A binder for this site on mycothiol acetyltransferase from Pseudonocardia had to cover exposed nonpolar side chains while accommodating charges of both signs around them. Burying such a surface displaces water, and any polar group caught underneath needs a new partner. The problem was examined through variants of a helical minibinder of 74 residues. All structures and binding effects described here, however plausible, were computed and not measured.

Target sequence: MTTTVHRLGPDDWELAREVRLASIREELGADSAFLRELAAMEQAAWRGVLARHVRFAAQHDGRPIGTVCWRPSDEPDEGLLHGMWVCPTARGTGLAGRLVDAVVAVAGEHGRHRLSLKVEPGNARALAFYTRTGFRVVPGEGGAAALVVMTRDLRRP

Starting binder sequence: DYEGKFKELYDEIVKRMIKNNFTKPQLVEAELWYYLMIEVYGLKTEEDLEKAAKKLLKFEKVIMKENKERIRRQ

Predicted structure:
């Protein structure tokens, strides 16, 4: 049984596209305007995204089963985790933790000691998972639909 | 700082969506679009901002039309 997690470069754009489309189809459904626009993005756009952000894909038997992305924040000590997805059949296997670990390592490479993310407030599974991995909710002034912000201080175990 | 100006545009769109009784999934989708535009365009130049803003406003038109159809069918 082999599940691999690896960092994608611009030449991996087809895999990045495949896994991102799978995640959005599951999260938003096949009729989503977001899915349609994402599916229409051409190779050059995907290569550009991969050059600017750090993306990881998880694969099992050649099939993409998860992904996560990292980018630096405008705040100097902060990095942003976004685009986390683990396919339903791989949930509960520890894969999400492996993806977070990959992002933590990248944040360290860039000298960033705080990791932040946003999660839908109704996503109890994700909220519970991030809490268990050391993220804490940041109280916000938020609008009616604001995503919940969670942060983790990477200088603390 | 073009990312900040882009956020101002997005915040105005969210205000209009709330006023027009958008559902929670619709508001989540708009936020995903906002982050996608930052990711795709980079927002380092005025030209980047113009392209991203055009795309976001086009998306707003689409979702406003869909929302009017949803409400009309009730």
């Amino acid at each position: 049984m082999t599940t691999t997690v690896h960092r994608l470069g611009p030449d991996d754009w087809e895999l990045a596209r495949e896994v991102r489309l799978a995640s959005i189809r599951e999260e938003l459904g096949a009729d989503s305007a977001f899915l349609r626009e994402l599916a229409a993005m051409e190779q050059a756009a995907w290569r550009g995204v991969l050059a600017r952000h750090v993306r990881f894909a998880a694969q099992h038997d050649g099939r993409p089963i998860g992904t996560v992305c990292w980018r630096p924040s405008d705040e100097p000590d902060e990095g942003l985790l976004h685009g986390m997805w683990v396919c339903p059949t791989a949930r509960g296997t520890g894969l999400a933790g492996r993806l977070v670990d990959a992002v933590v390592a990248v944040a360290g490479e860039h000298g960033r000691h705080r990791l932040s993310l946003k999660v839908e407030p109704g996503n109890a599974r994700a909220l519970a998972f991030y809490t268990r991995t050391g993220f804490r909710v940041v109280p916000g002034e938020g609008g009616a639909a604001a995503l919940v912000v969670m942060t983790r201080d990477l200088r603390r175990p | 700082d073009y990312e900040g100006k882009f956020k101002e545009l997005y915040d105005e769109i969210v205000k209009r969506m709330i006023k027009n009784n958008f559902t929670k999934p619709q508001l989540v989708e708009a936020e995903l679009w906002y982050y996608l535009m930052i990711e795709v365009y980079g927002l380092k130049t005025e030209e980047d901002l113009e392209k991203a803003a055009k795309k976001l406003l086009k998306f707003e038109k689409v979702i406003m039309k869909e929302n009017k159809e949803r409400i009309r069918r009730q």

Every change was made in the binder. Each design was built on the running best, initially the starting sequence, and its changes were carried forward only if predicted binding improved.

The first design, Y41L+E66D, altered two peripheral residues: Y41 in helix 2 grazed target R52, and E66 in helix 3 grazed target R36. Next to the running best, the variant was predicted to bind about equally well. L41 remained marginally in touch with target R52, and D66 had no stable partner. Neither original side chain appeared to contribute much.

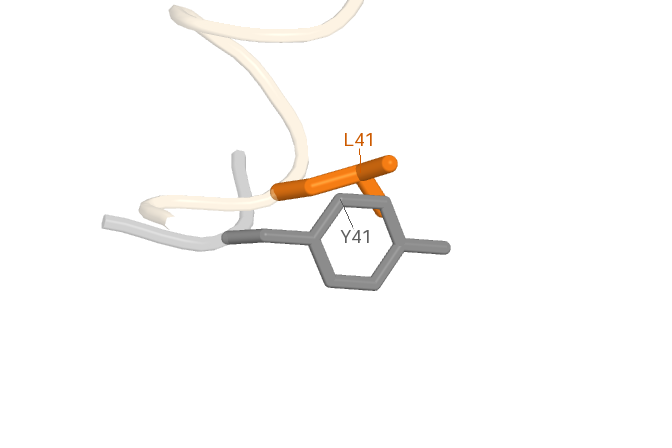
The Y41L change, with the old side chain gray and the new one orange; target residues, blue in close-ups, were too distant to be drawn here. Only one of the repeated predictions is pictured each time, with dashes for its possible hydrogen bonds; the discussion ignores those that don't recur across predictions.

L27G+E29D changed two residues of helix 2. L27 had no lasting contact, whereas E29 lay against target L28 and F34 and hydrogen-bonded to target S32 and the backbone of A33 and F34. When binding was computed, the variant fell far below the running best, and no reliable bound arrangement emerged. The shorter acid may have reached the target backbone poorly, and glycine may have loosened the helix, but this design could not separate the two effects.

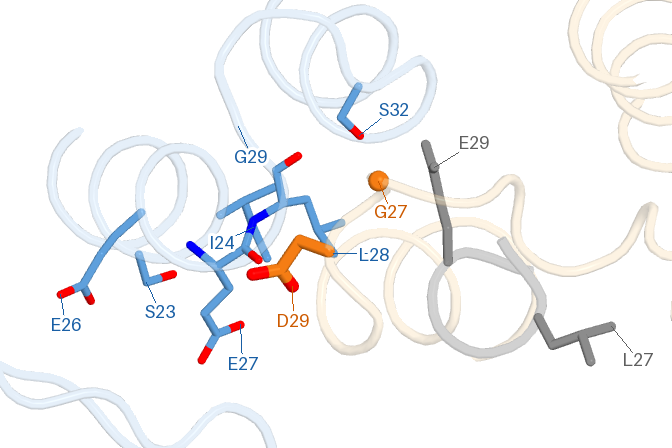
L27G+E29D laid onto the earlier design's pose, near target I24, E27, L28 and S32.

In E31Y+L32I, the original E31 formed a salt bridge with target K118 and touched L147, while binder L32 rested on target L28 and F34. On this prediction, the pair made essentially no difference to binding. Y31 lay against target K118 and L147, I32 kept only F34, and binder Y35 lost its hold on K118. The salt bridge seemed replaceable by nonpolar contact.

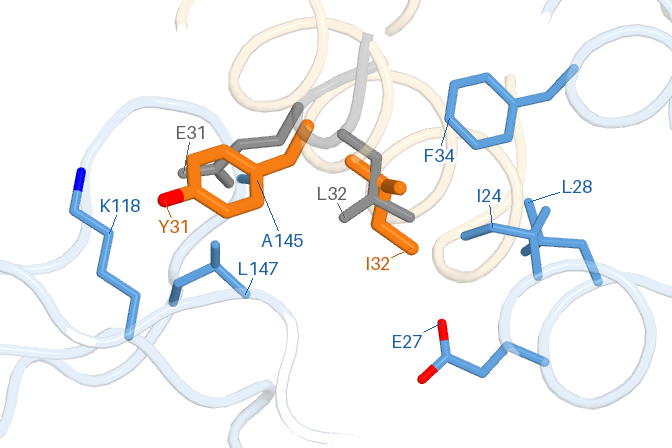
E31Y+L32I, with target L28, F34, K118 and L147.

K55L removed a helix 3 lysine that was paired with target E37. Modelled binding was about level with that of the running best. L55 settled against target F34 and E37, and binder K58 took over the salt bridge, while binder E3 lost its pairing with target R71. Gains and losses may have cancelled.

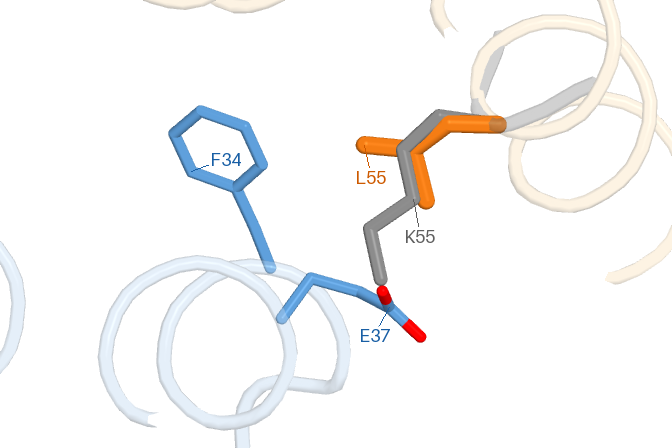
K55L beside target F34 and E37, with the old binder laid onto the new pose.

L32F enlarged the leucine that contacted target L28 and F34. In the computed assessment, the variant bound about as strongly as the running best. The ring touched only target F34, and binder E39 lost its salt bridge to target R20. The position apparently had room for a larger hydrophobic group but drew no net benefit from it.

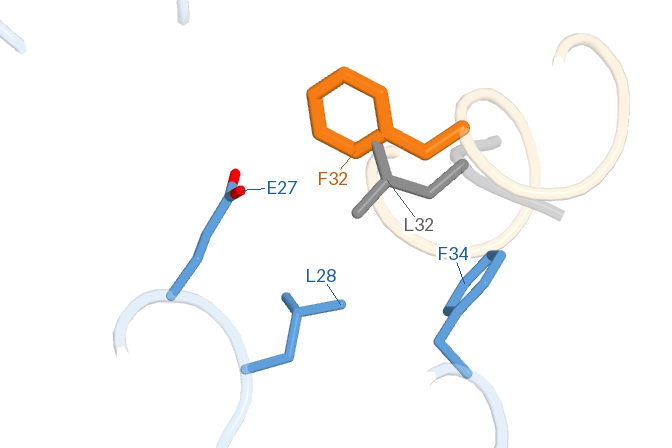
L32F, with target E27, L28 and F34.

E31G+Y35F altered both partners of target K118: E31, which formed the salt bridge and also touched target L147, and Y35, which lay along the lysine and hydrogen-bonded to it. The prediction left binding about unchanged. G31 made no steady contact, F35 still lay along target K118, and binder L32 gained target I24. Polar bonds to this lysine therefore seemed to be worth little, perhaps because water served it equally well.

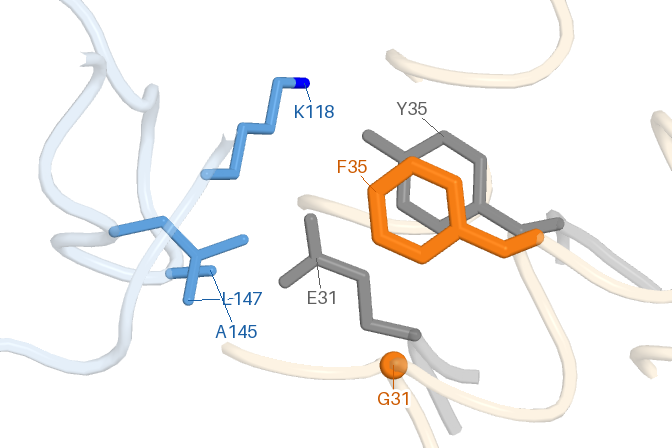
E31G+Y35F, with target K118, A145 and L147.

F59I replaced a helix 3 residue that had no persistent contact with the target. Compared with the running best, the variant was expected to bind equally well. I59 reached target A33, F34 and E37, but binder L32 and L36 both came away from F34. Packing seemed to have been redistributed without a net gain.

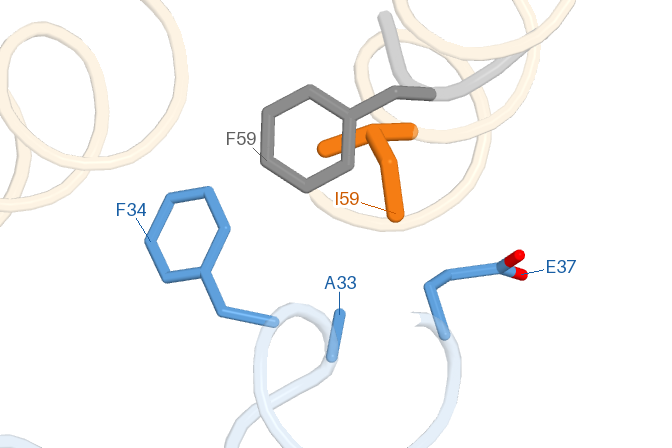
F59I, with target A33, F34 and E37.

L32F+Y35K changed the leucine on target L28 and F34 together with the tyrosine on target K118. Computed binding was weaker than for the running best, and the variant could not be placed on the target with confidence. Because L32F alone had been neutral, the lysine was the likelier cause. Its positive charge may have been repelled by target K118 and nearby arginines.

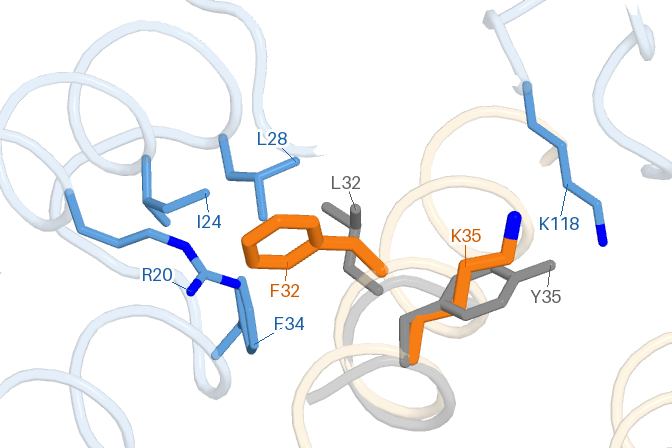
L32F+Y35K laid onto the earlier design's pose, near target R20, I24, L28, F34 and K118.

Y35E placed an acid where the tyrosine had hydrogen-bonded to target K118. On this prediction, the change made binding far stronger, and the design became the running best. E35 formed a salt bridge with target R71, and binder L32 gained contact with target I24. Phenylalanine here had belonged to a neutral design and lysine to a weaker one, so the gain most plausibly came from matching the positive charge of this part of the target.

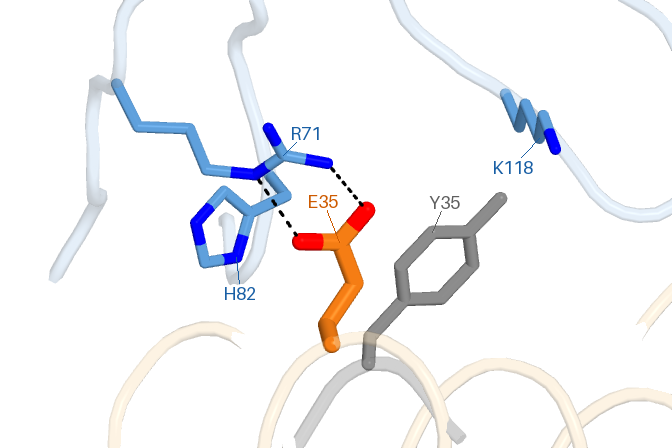
Y35E, with target R71, H82 and K118.

L32V shortened the leucine that now touched target I24, L28 and F34. Next to the running best, the variant was predicted to bind far worse, and it yielded no dependable model of the complex. Isoleucine and phenylalanine had been tolerated, although before Y35E was present. Valine, smaller than either and a poor helix former, probably failed to fill the space over this hydrophobic patch.

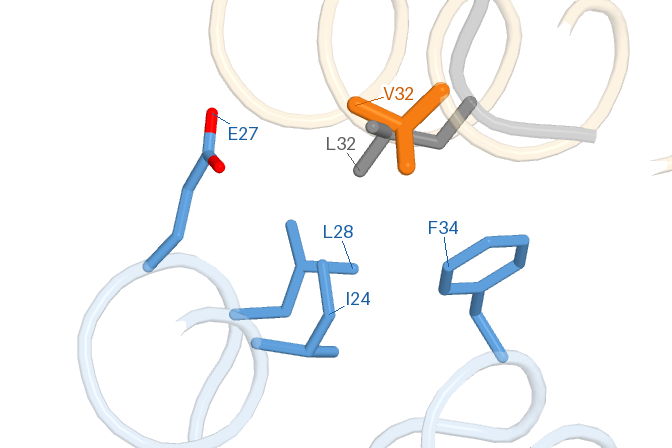
L32V laid onto the earlier design's pose, near target I24, E27, L28 and F34.

P25K replaced a proline early in helix 2 that had no regular partner on the target. When assessed by computation, the variant bound more strongly than the running best and replaced it. K25 lay against target L28, and binder L36 gained target M41. The long lysine side chain probably extended the covered surface, although removing proline may also have let the helix sit differently.

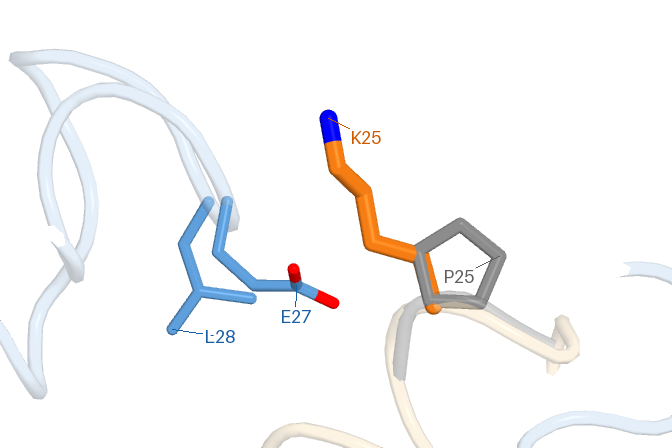
P25K, with target E27 and L28.

E29D, now made alone, shortened the glutamate that contacted target L28 and F34 and hydrogen-bonded to the F34 backbone. The change was predicted to make binding far weaker. D29 bonded to target S32 and still touched F34, but the backbone bond and the L28 contact were gone. Exposed backbone amides at the start of a helix, as here in the target, are good partners for a carboxylate, and aspartate was probably one methylene too short to reach them.

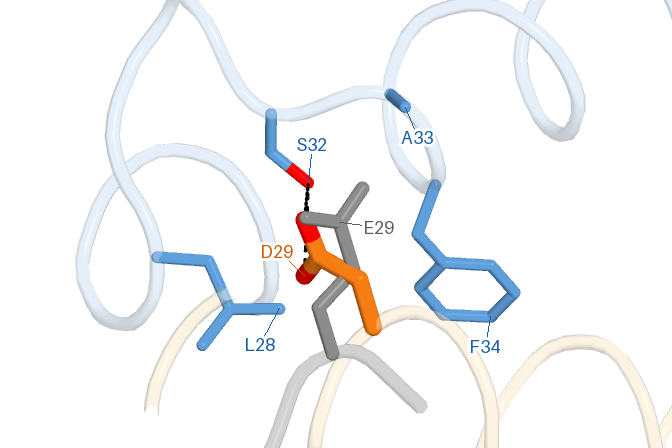
E29D, with target L28, S32, A33 and F34.

L36I substituted an isomer for the helix 2 leucine seated on target F34, L38 and M41. Against the running best, the variant bound far worse in the model. I36 retained only target L38, and binder E29 lost its backbone hydrogen bond; new contacts elsewhere did not compensate. Since the two side chains have the same volume, branching next to the backbone was the likely fault, spoiling the fit and disturbing neighbouring positions.

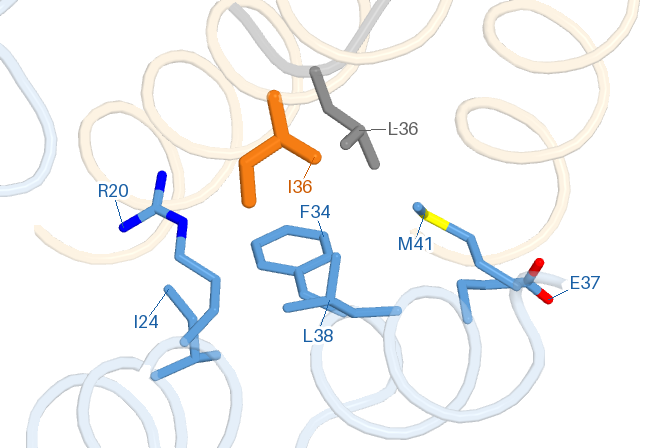
L36I, with target F34, E37, L38 and M41 among the surrounding residues.

In V28K+I63L, the original V28 touched target E120, and I63 in helix 3 had no steady contact. Computed binding was stronger than for the running best, and both changes were carried forward. K28 only brushed target L28 and E120, and L63 only brushed target A33. Elsewhere, binder K25 gained a salt bridge to target D31 and binder E29 a hydrogen bond to target S32, while binder E31 lost its bridge to target K118 and binder L32 left target I24. The benefit may thus have come from a small shift of the binder, and it could not be assigned to either change alone.

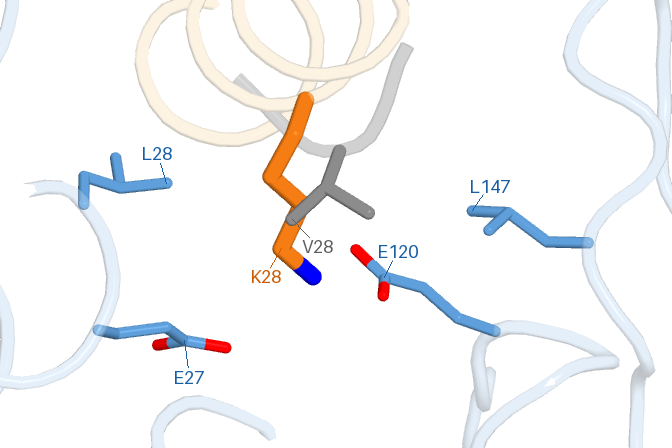
V28K, with target E27, L28, E120 and L147.

E29I removed the carboxylate that bonded to target S32 and the backbone of A33 and F34. On this prediction, binding became far weaker. I29 touched only target L28, and binder K25 lost its contacts with target D31 and S32. Taken with E29D, the result suggested that position 29 needed both a hydrogen-bond acceptor and the length to deliver it.

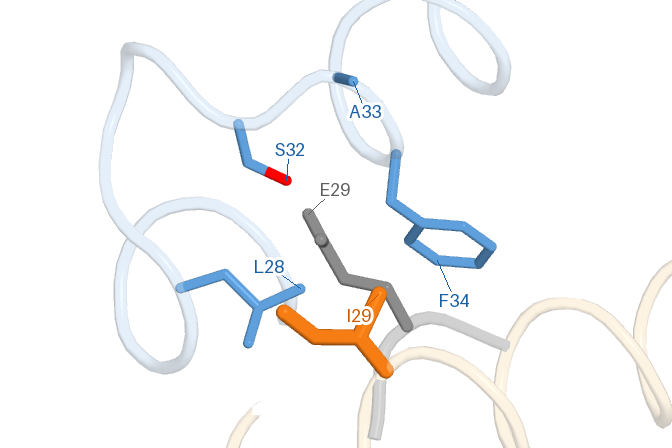
E29I, with target L28, S32, A33 and F34.

V14F+I38Y introduced two aromatic rings. V14 in helix 1 had rested on target A144 and A145, and I38 in helix 2 on target R71. Relative to the running best, the variant was expected to bind worse. F14 made no lasting contact, Y38 merely skimmed target H53 and R71, and binder E3 lost its salt bridge to R71. One or both rings were probably too bulky to sit as the smaller side chains had.

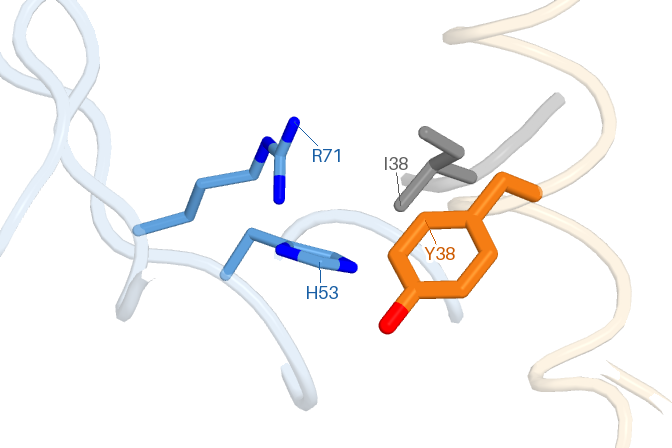
I38Y, with target H53 and R71.

K28H replaced the lysine that lay just within reach of target L28 and E120. In the computed assessment, the variant bound less strongly than the running best. H28 made only glancing contact with target E27 and L28. Such slight contacts did not explain the result well, although the loss of a positive charge near target E120 may have contributed.

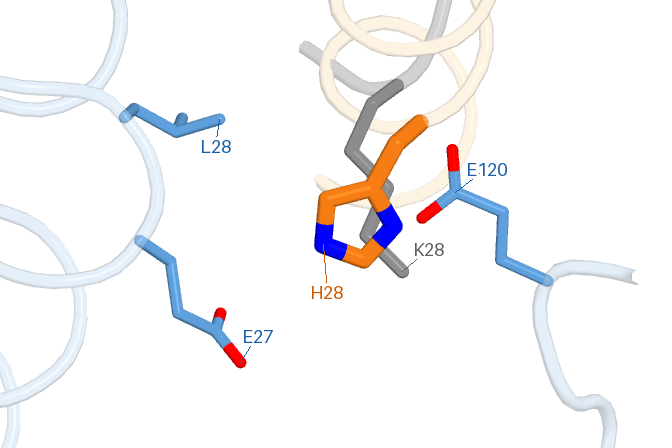
K28H, with target E27, L28 and E120.

D1S+W33M changed the N-terminal aspartate, which sat near the like charge of target D74, and a helix 2 tryptophan that lay on target F34 and E37. The pair was predicted to strengthen binding and was kept. S1 hydrogen-bonded to target D74, and M33 retained both of the tryptophan's partners. Relief of charge repulsion was a plausible reason, but a better fit of the flexible methionine could not be excluded.

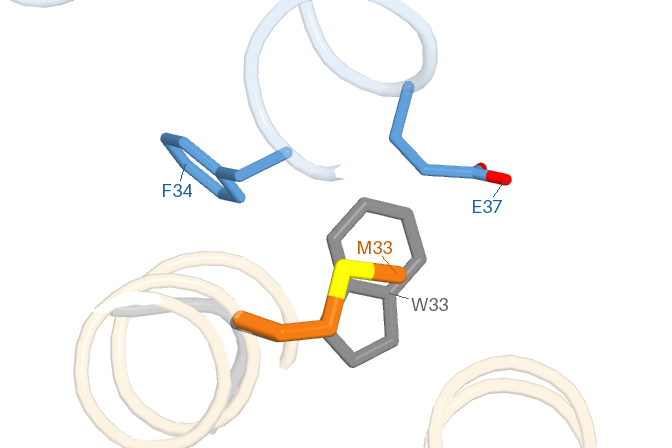
W33M, with target F34 and E37.

The best design overall carried D1S+P25K+V28K+W33M+Y35E+I63L. It was predicted to bind far better than the starting binder, and its interface was modelled with confidence.

Final binder sequence: SYEGKFKELYDEIVKRMIKNNFTKKQLKEAELMYELMIEVYGLKTEEDLEKAAKKLLKFEKVLMKENKERIRRQ

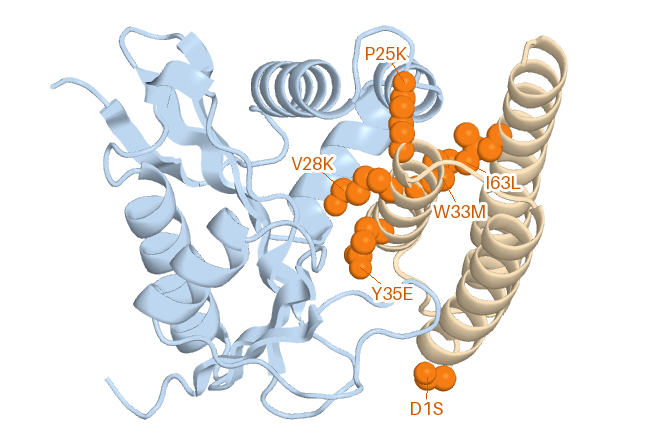
The whole final complex, with the target pale blue, the binder pale orange and the side chains that differ from the start as orange spheres.

Taken together, the predictions favored a binder whose second helix presented a hydrophobic centre flanked by well-placed acids. Position 36 was best served by leucine, fitted against target F34, L38 and M41, and position 32 by a hydrophobic residue larger than valine, lying on target F34. Glutamate was preferred at position 29, where it reached target S32 and the backbone of A33 and F34, and at position 35, where it paired with target R71. Binder E39 bridged target R20 and R55 in the final model, but it was never varied, so its importance remained untested.

Around this centre, the predictions favored lysine at position 25, near target L28 and D31, and at position 28, which paired with target E120 in the final model. Serine at position 1, beside target D74, and methionine at position 33 were supported only as a pair. The changes tried at positions 31, 41, 55, 59 and 66 brought no predicted gain. The computed results argued against shortening or removing the acid at position 29, against valine at 32 or isoleucine at 36, against placing aromatic rings at 14 and 38 together, and probably against a positive charge at 35.